Designing a nanobody against a phage tail protein

The target is a phage tail protein from Enterobacteriaceae, possibly a single domain of it: MNYVYSAKNNVFFPVILLDSYKAAGWDTSDVVPVEESVQVEFTTYKKGKICTPGADGMPAWGDVPIVTPPHGDGDAVSPESLAL

The starting nanobody, numbered sequentially and not by an antibody scheme, is: QVKLEESGGGLVQAGGSLRLSCAASGSISSLFAMGWFRQAPGKEREFVADIKIDGDKIYYADSVKGRFTIYRDNYKNTVYLQMNSLKPEDTAVYYCNAILRSTRTMYWGQGTQVTVSS

All structures and binding outcomes described here come from computation, and none has been measured.

Round 1 makes the change Y59P in the nanobody's CDR2. The starting design has no reliably modelled position on the target, so the partners of Tyr59 are unknown. Predicted affinity decreases. The variant cannot be placed either, although proline may disturb the local backbone by removing an amide hydrogen. The starting sequence remains the working design.

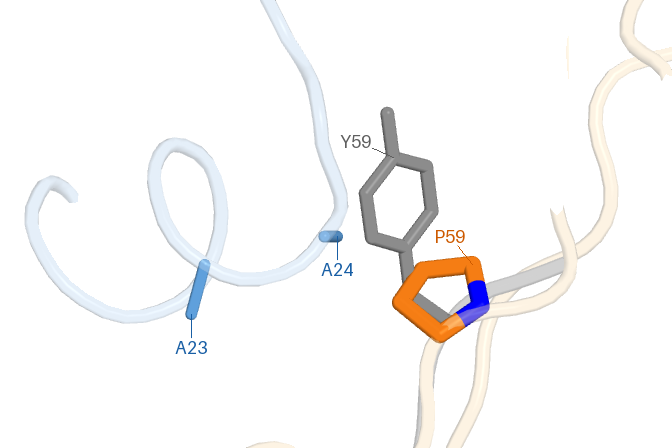
Y59P near target Ala23 and Ala24, with the old binder laid onto the new pose, the old side chain in gray, the new in orange and target residues in blue. Throughout, dashed lines are the polar contacts of just the one model drawn; the discussion ignores those that don't recur across predictions.

Round 2 tries T103G in CDR3, where Thr103 likewise has no assignable contacts. Computed binding goes down. The pose stays uncertain, and added loop flexibility from glycine is only a possible cause. Thr103 is kept.

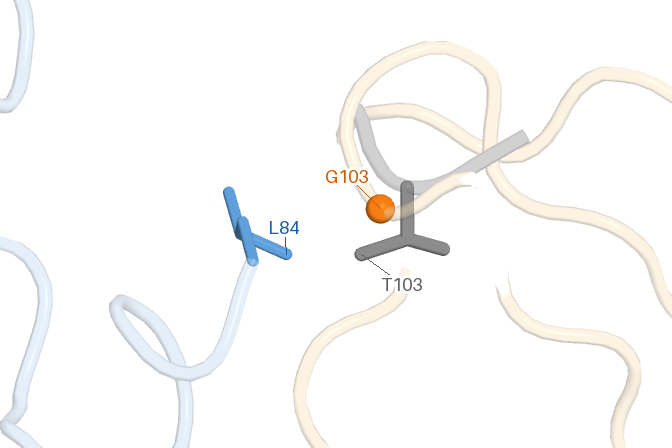
T103G near target Leu84, with the old binder laid onto the new pose.

In round 3, F32E replaces an aromatic CDR1 residue, whose partners are undetermined, with an acidic one. The change is predicted to weaken binding. No trustworthy complex emerges to explain this, though the loss of hydrophobic surface may matter. Phe32 stays.

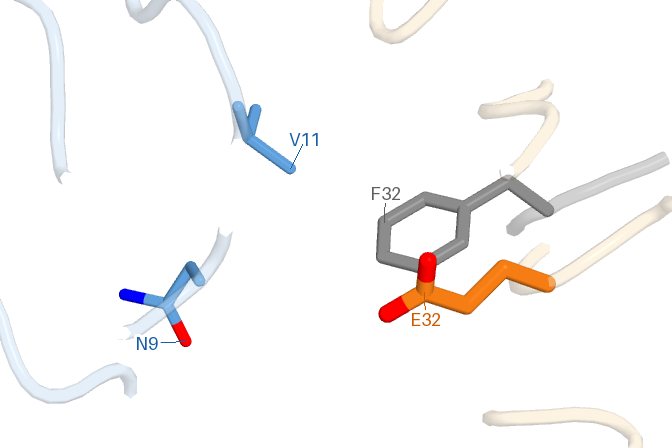
F32E with target Asn9 and Val11.

Round 4 combines Y59L in CDR2 with R104Q in CDR3, still without known contacts for either original residue. Predicted affinity is lower. The variant gives up both an aromatic ring and a positive charge, and its placement remains doubtful, so neither loss can be singled out. Both changes are dropped.

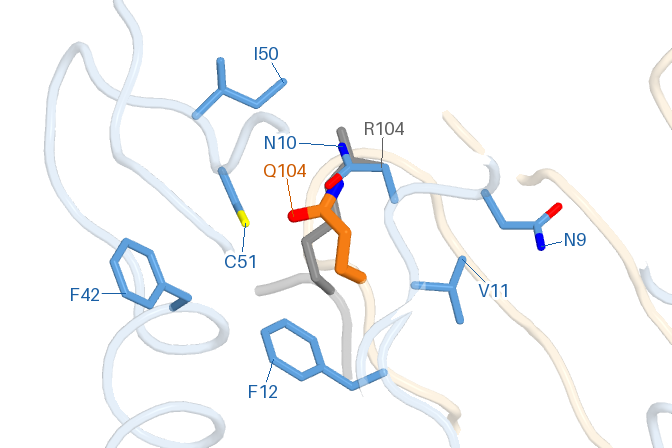
R104Q with target residues including Asn10, Phe12, Phe42 and Cys51.

Round 5 exchanges one basic CDR3 residue for another with R101K. What Arg101 touches is unknown. Computed binding goes up, and Lys101 enters the working design. The nanobody can now be placed on the target, but the lysine makes no persistent contact with it, so direct interactions do not explain the gain.

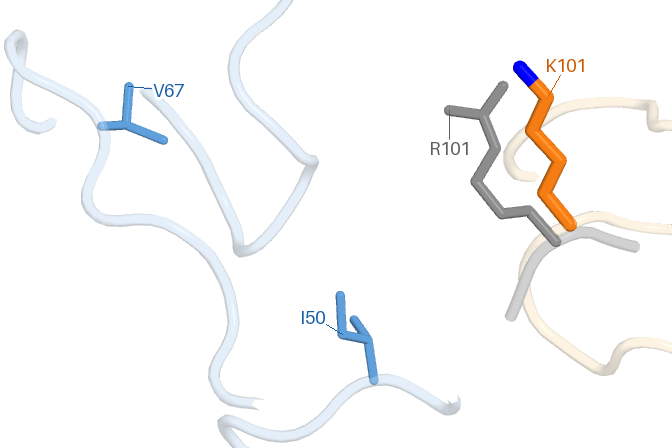
R101K with target Ile50 and Val67.

Round 6 alters CDR3 with I99F and R104K. Ile99 rests against target Val11, while Arg104 lies against target Asn10 and Phe12 and hydrogen-bonds to the Asn10 backbone. Predicted affinity decreases sharply, and the variant loses its defined pose. Phenylalanine may be too bulky beside Val11, or lysine may fail to replace arginine's flat, hydrogen-bonding guanidinium group. Neither change is retained.

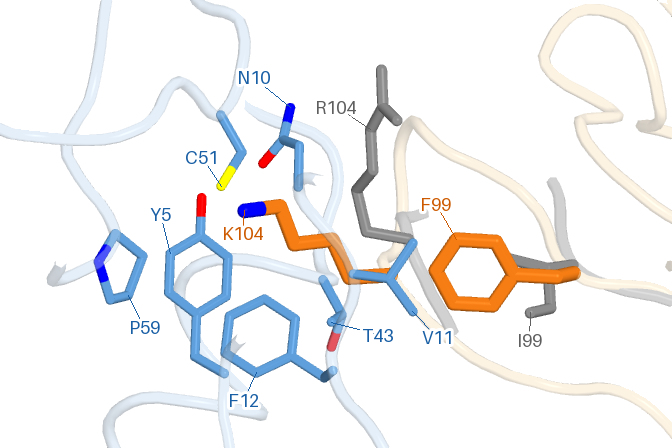
I99F and R104K near target Asn10, Val11 and Phe12, with the variant laid onto the earlier design's pose.

Round 7 introduces G55S at a CDR2 position that does not consistently touch the target. Predicted affinity is essentially unchanged. Ser55 finds no partner either, but the pose shifts. Nanobody Arg45 gains contact with target Leu17, while nanobody Phe32, Lys52 and Met106 lose their respective interactions with target Trp26, Asn9 and Tyr21. These differences may offset one another or simply count for little. The working design keeps Gly55.

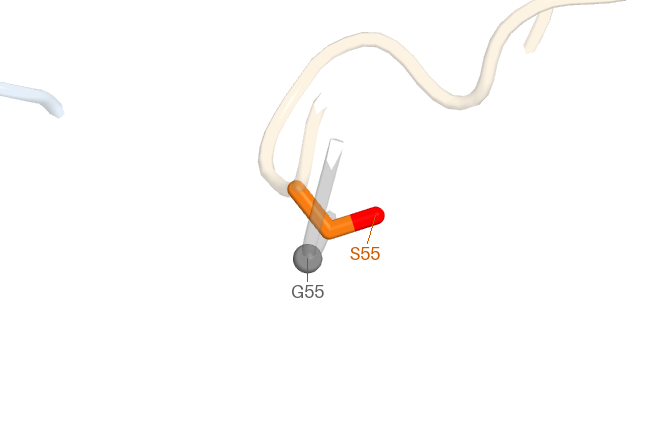
G55S with the old binder laid onto the new pose and no target residue near enough to draw.

Round 8 pairs D50I with K52D in CDR2. Both original residues touch target Trp26; Asp50 also hydrogen-bonds to it, and Lys52 to target Asn9. The pair is predicted to weaken binding greatly. The variant has no dependable placement. Isoleucine's side chain cannot accept a hydrogen bond, and aspartate reverses lysine's charge while shortening its reach, so either could be responsible. Asp50 and Lys52 remain.

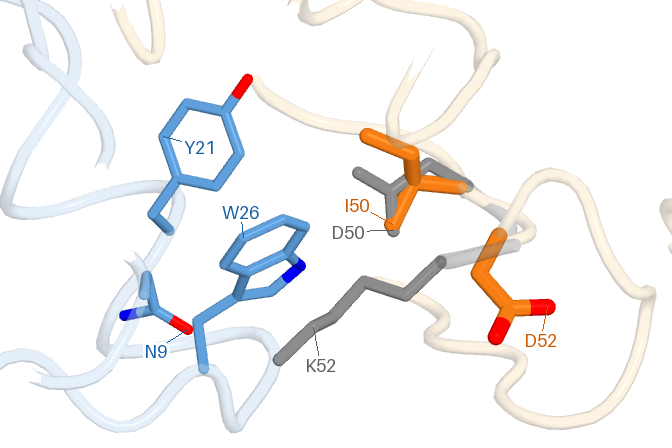
D50I and K52D near target Asn9, Tyr21 and Trp26, with the variant laid onto the earlier design's pose.

Round 9 makes S102L in CDR3, where Ser102 has no lasting target contact. Predicted affinity increases, and the change is carried forward. Leu102 settles against target Ile50, and its backbone hydrogen-bonds to that of target Cys51. Nearby, nanobody Thr103 meets target Thr44, and Arg104 gains a main-chain hydrogen bond with target Phe42. The three interactions lost in round 7 disappear here too. The larger nonpolar side chain probably helps seat CDR3 well enough to outweigh them.

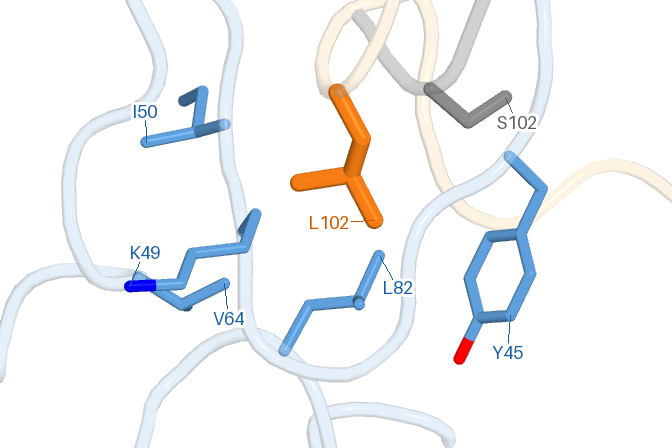
S102L near target Tyr45, Lys49, Ile50 and Val64, with the old binder laid onto the new pose.

Round 10 tests Y59L with R104Y. Tyr59 lies against target Gly25 and Trp26. Arg104 touches target Asn10, Phe12 and Cys51 and has hydrogen bonds to the backbones of Asn10 and Phe42. Computed binding goes down steeply, and the complex can no longer be modelled with confidence. Two separate patches are altered at once, so this round cannot divide the loss between them. The pair is discarded.

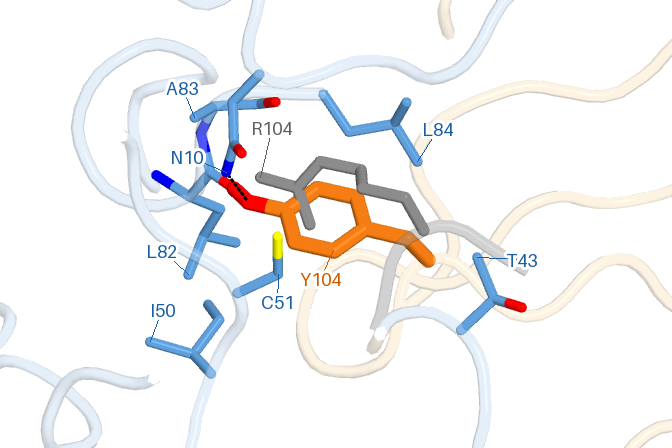
R104Y with target residues including Asn10, Thr43, Ile50 and Cys51.

In round 11, L102I substitutes an isomer for the leucine that contacts target Ile50 and bonds to the Cys51 backbone. Predicted affinity is much lower. Ile102 preserves both interactions, but neighboring Thr103 loses touch with target Thr44. Isoleucine branches closer to the backbone and may constrain the loop differently, although the contacts hardly account for so large an effect. Leu102 stays.

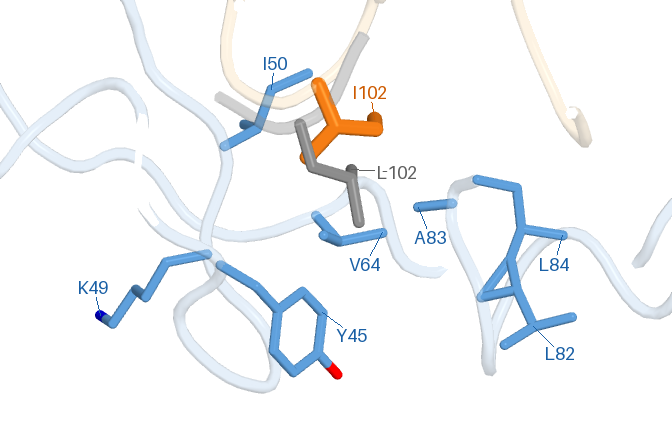
L102I with target residues including Tyr45, Lys49, Ile50 and Val64.

Round 12 combines M34V in CDR1 with T105A in CDR3. Met34 has no regular partner on the target, whereas Thr105 hydrogen-bonds to the backbone of target Thr43. Together the changes are predicted to strengthen binding, and both join the working design. Val34 also lacks a stable contact, and Ala105 sits against Thr43 without the hydrogen bond. A methyl group may fit there more easily, or valine may act through the nanobody's own packing; the credit cannot be assigned to either alone.

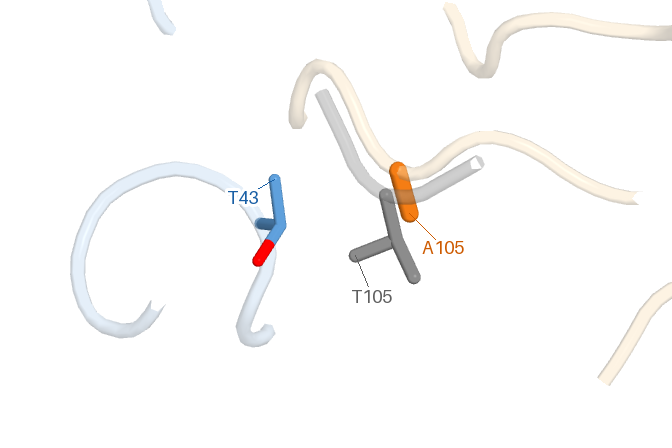
T105A with target Thr43.

Round 13 tries L102D. In the working design, Leu102 now touches target Pro79 as well as Ile50, and retains its backbone bond with Cys51. Predicted affinity decreases. Asp102 keeps the Ile50 and Cys51 interactions but not the Pro79 contact, the pose shifts, and nanobody Arg104 loses its main-chain bond with target Phe42. A carboxylate is probably a poor match for these nonpolar neighbors. The change is set aside.

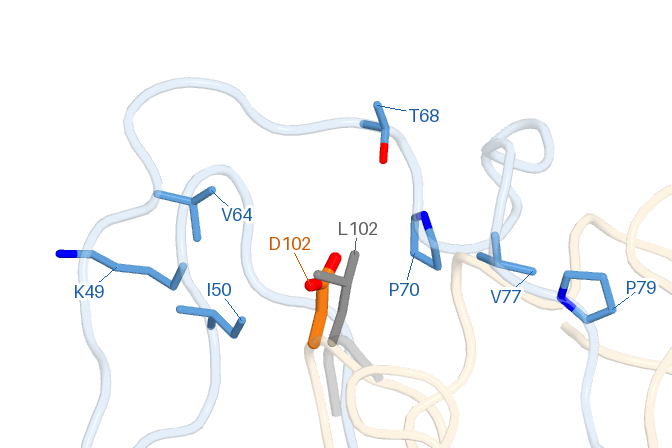
L102D with target residues including Lys49, Ile50, Val64 and Pro79.

Round 14 makes S29D in CDR1 together with L102V. Ser29 has no consistent target contact, while Leu102 engages target Ile50, Pro79 and the Cys51 backbone. Computed binding goes down. Asp29 gains no partner, and Val102 keeps only the backbone bond. Valine seems too short to reach leucine's partners, although an effect of the added charge at position 29 cannot be excluded. Neither change is adopted.

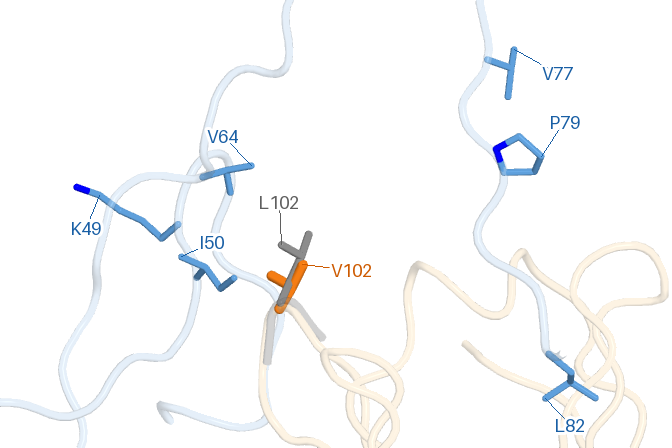
L102V with target residues including Ile50, Val64 and Pro79.

Round 15 applies R104Y alone. Arg104 lies against target Asn10, Val11, Phe12 and Cys51, with hydrogen bonds to the Asn10 and Phe42 backbones. Predicted affinity is far lower, and no reliable pose remains. This change is therefore enough for a large loss without the Y59L that accompanies it in round 10. A rigid, neutral ring probably cannot reproduce arginine's reach and hydrogen bonding. Arg104 is retained.

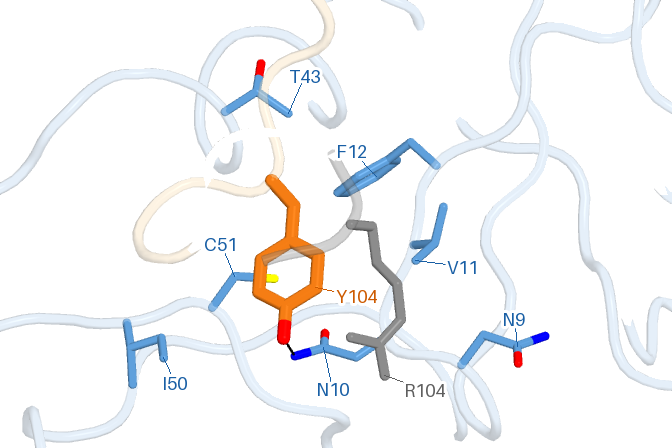
R104Y with target residues including Asn10, Val11, Phe12 and Cys51.

Round 16 pairs A33S in CDR1 with K101R in CDR3. Ala33 makes no sustained contact, and Lys101 only grazes target Ile50. Predicted affinity is higher, and both changes are kept. Ser33 has no regular partner and Arg101 merely brushes Ile50, so the contacts leave the gain unexplained. Round 5 favors lysine at position 101, which suggests either that Ser33 supplies the benefit or that the preference depends on the surrounding sequence.

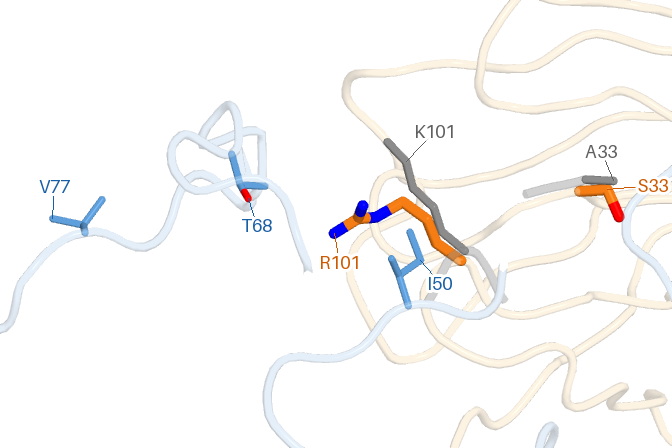
K101R and A33S with target Ile50, Thr68 and Val77.

This working design is the best overall, with a predicted affinity far higher than at the start and a confidently modelled interface. Position 101 has returned to arginine, leaving A33S, M34V, S102L and T105A as the net changes.

Its sequence is: QVKLEESGGGLVQAGGSLRLSCAASGSISSLFSVGWFRQAPGKEREFVADIKIDGDKIYYADSVKGRFTIYRDNYKNTVYLQMNSLKPEDTAVYYCNAILRLTRAMYWGQGTQVTVSS

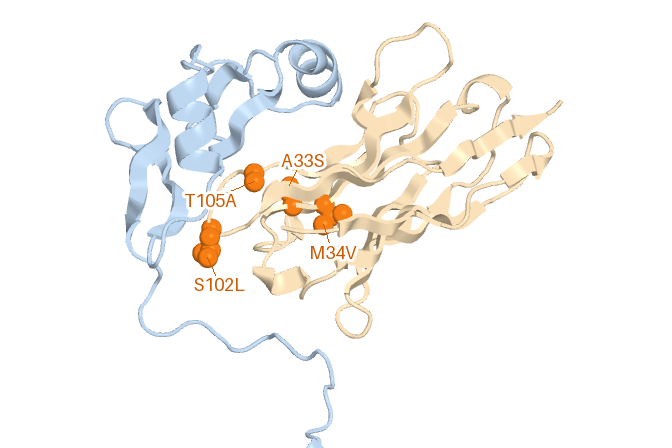
The whole final complex, with the target in pale blue, the binder in pale orange and side chains that differ from the start as orange spheres.

The predictions favor a binder whose CDR3 combines close side-chain fit with hydrogen bonds to the target's backbone. At position 102 they prefer leucine, which in the final model touches target Ile50 and Val64 while its backbone pairs with Cys51. At position 104 they prefer arginine, which lies against target Asn10, Phe12 and Cys51 and bonds to the Asn10 and Phe42 backbones. Around these, nanobody Thr103 meets target Thr43 and Thr44, the small Ala105 meets Thr43, Met106 meets target Pro14, and the hydrophobic Ile99 and Phe32 share target Val11.

A second, largely aromatic patch uses CDR2 and the framework. Nanobody Asp50, Lys52 and Tyr59 gather around target Trp26. Framework Phe47 covers target Ser20, Tyr21, Ala24 and Trp26, while framework Phe37 and Trp108 meet target Leu17. These framework residues are never varied, so their role rests on the modelled structure alone.

The predictions argue against aspartate or beta-branched side chains at binder position 102, tyrosine at 104, glycine at 103, proline at 59 and glutamate at 32. They also disfavor the paired changes tried at 50 and 52 and at 99 and 104. Even isoleucine for leucine carries a large predicted cost, so this target appears to ask for a particular shape as well as the matching chemistry.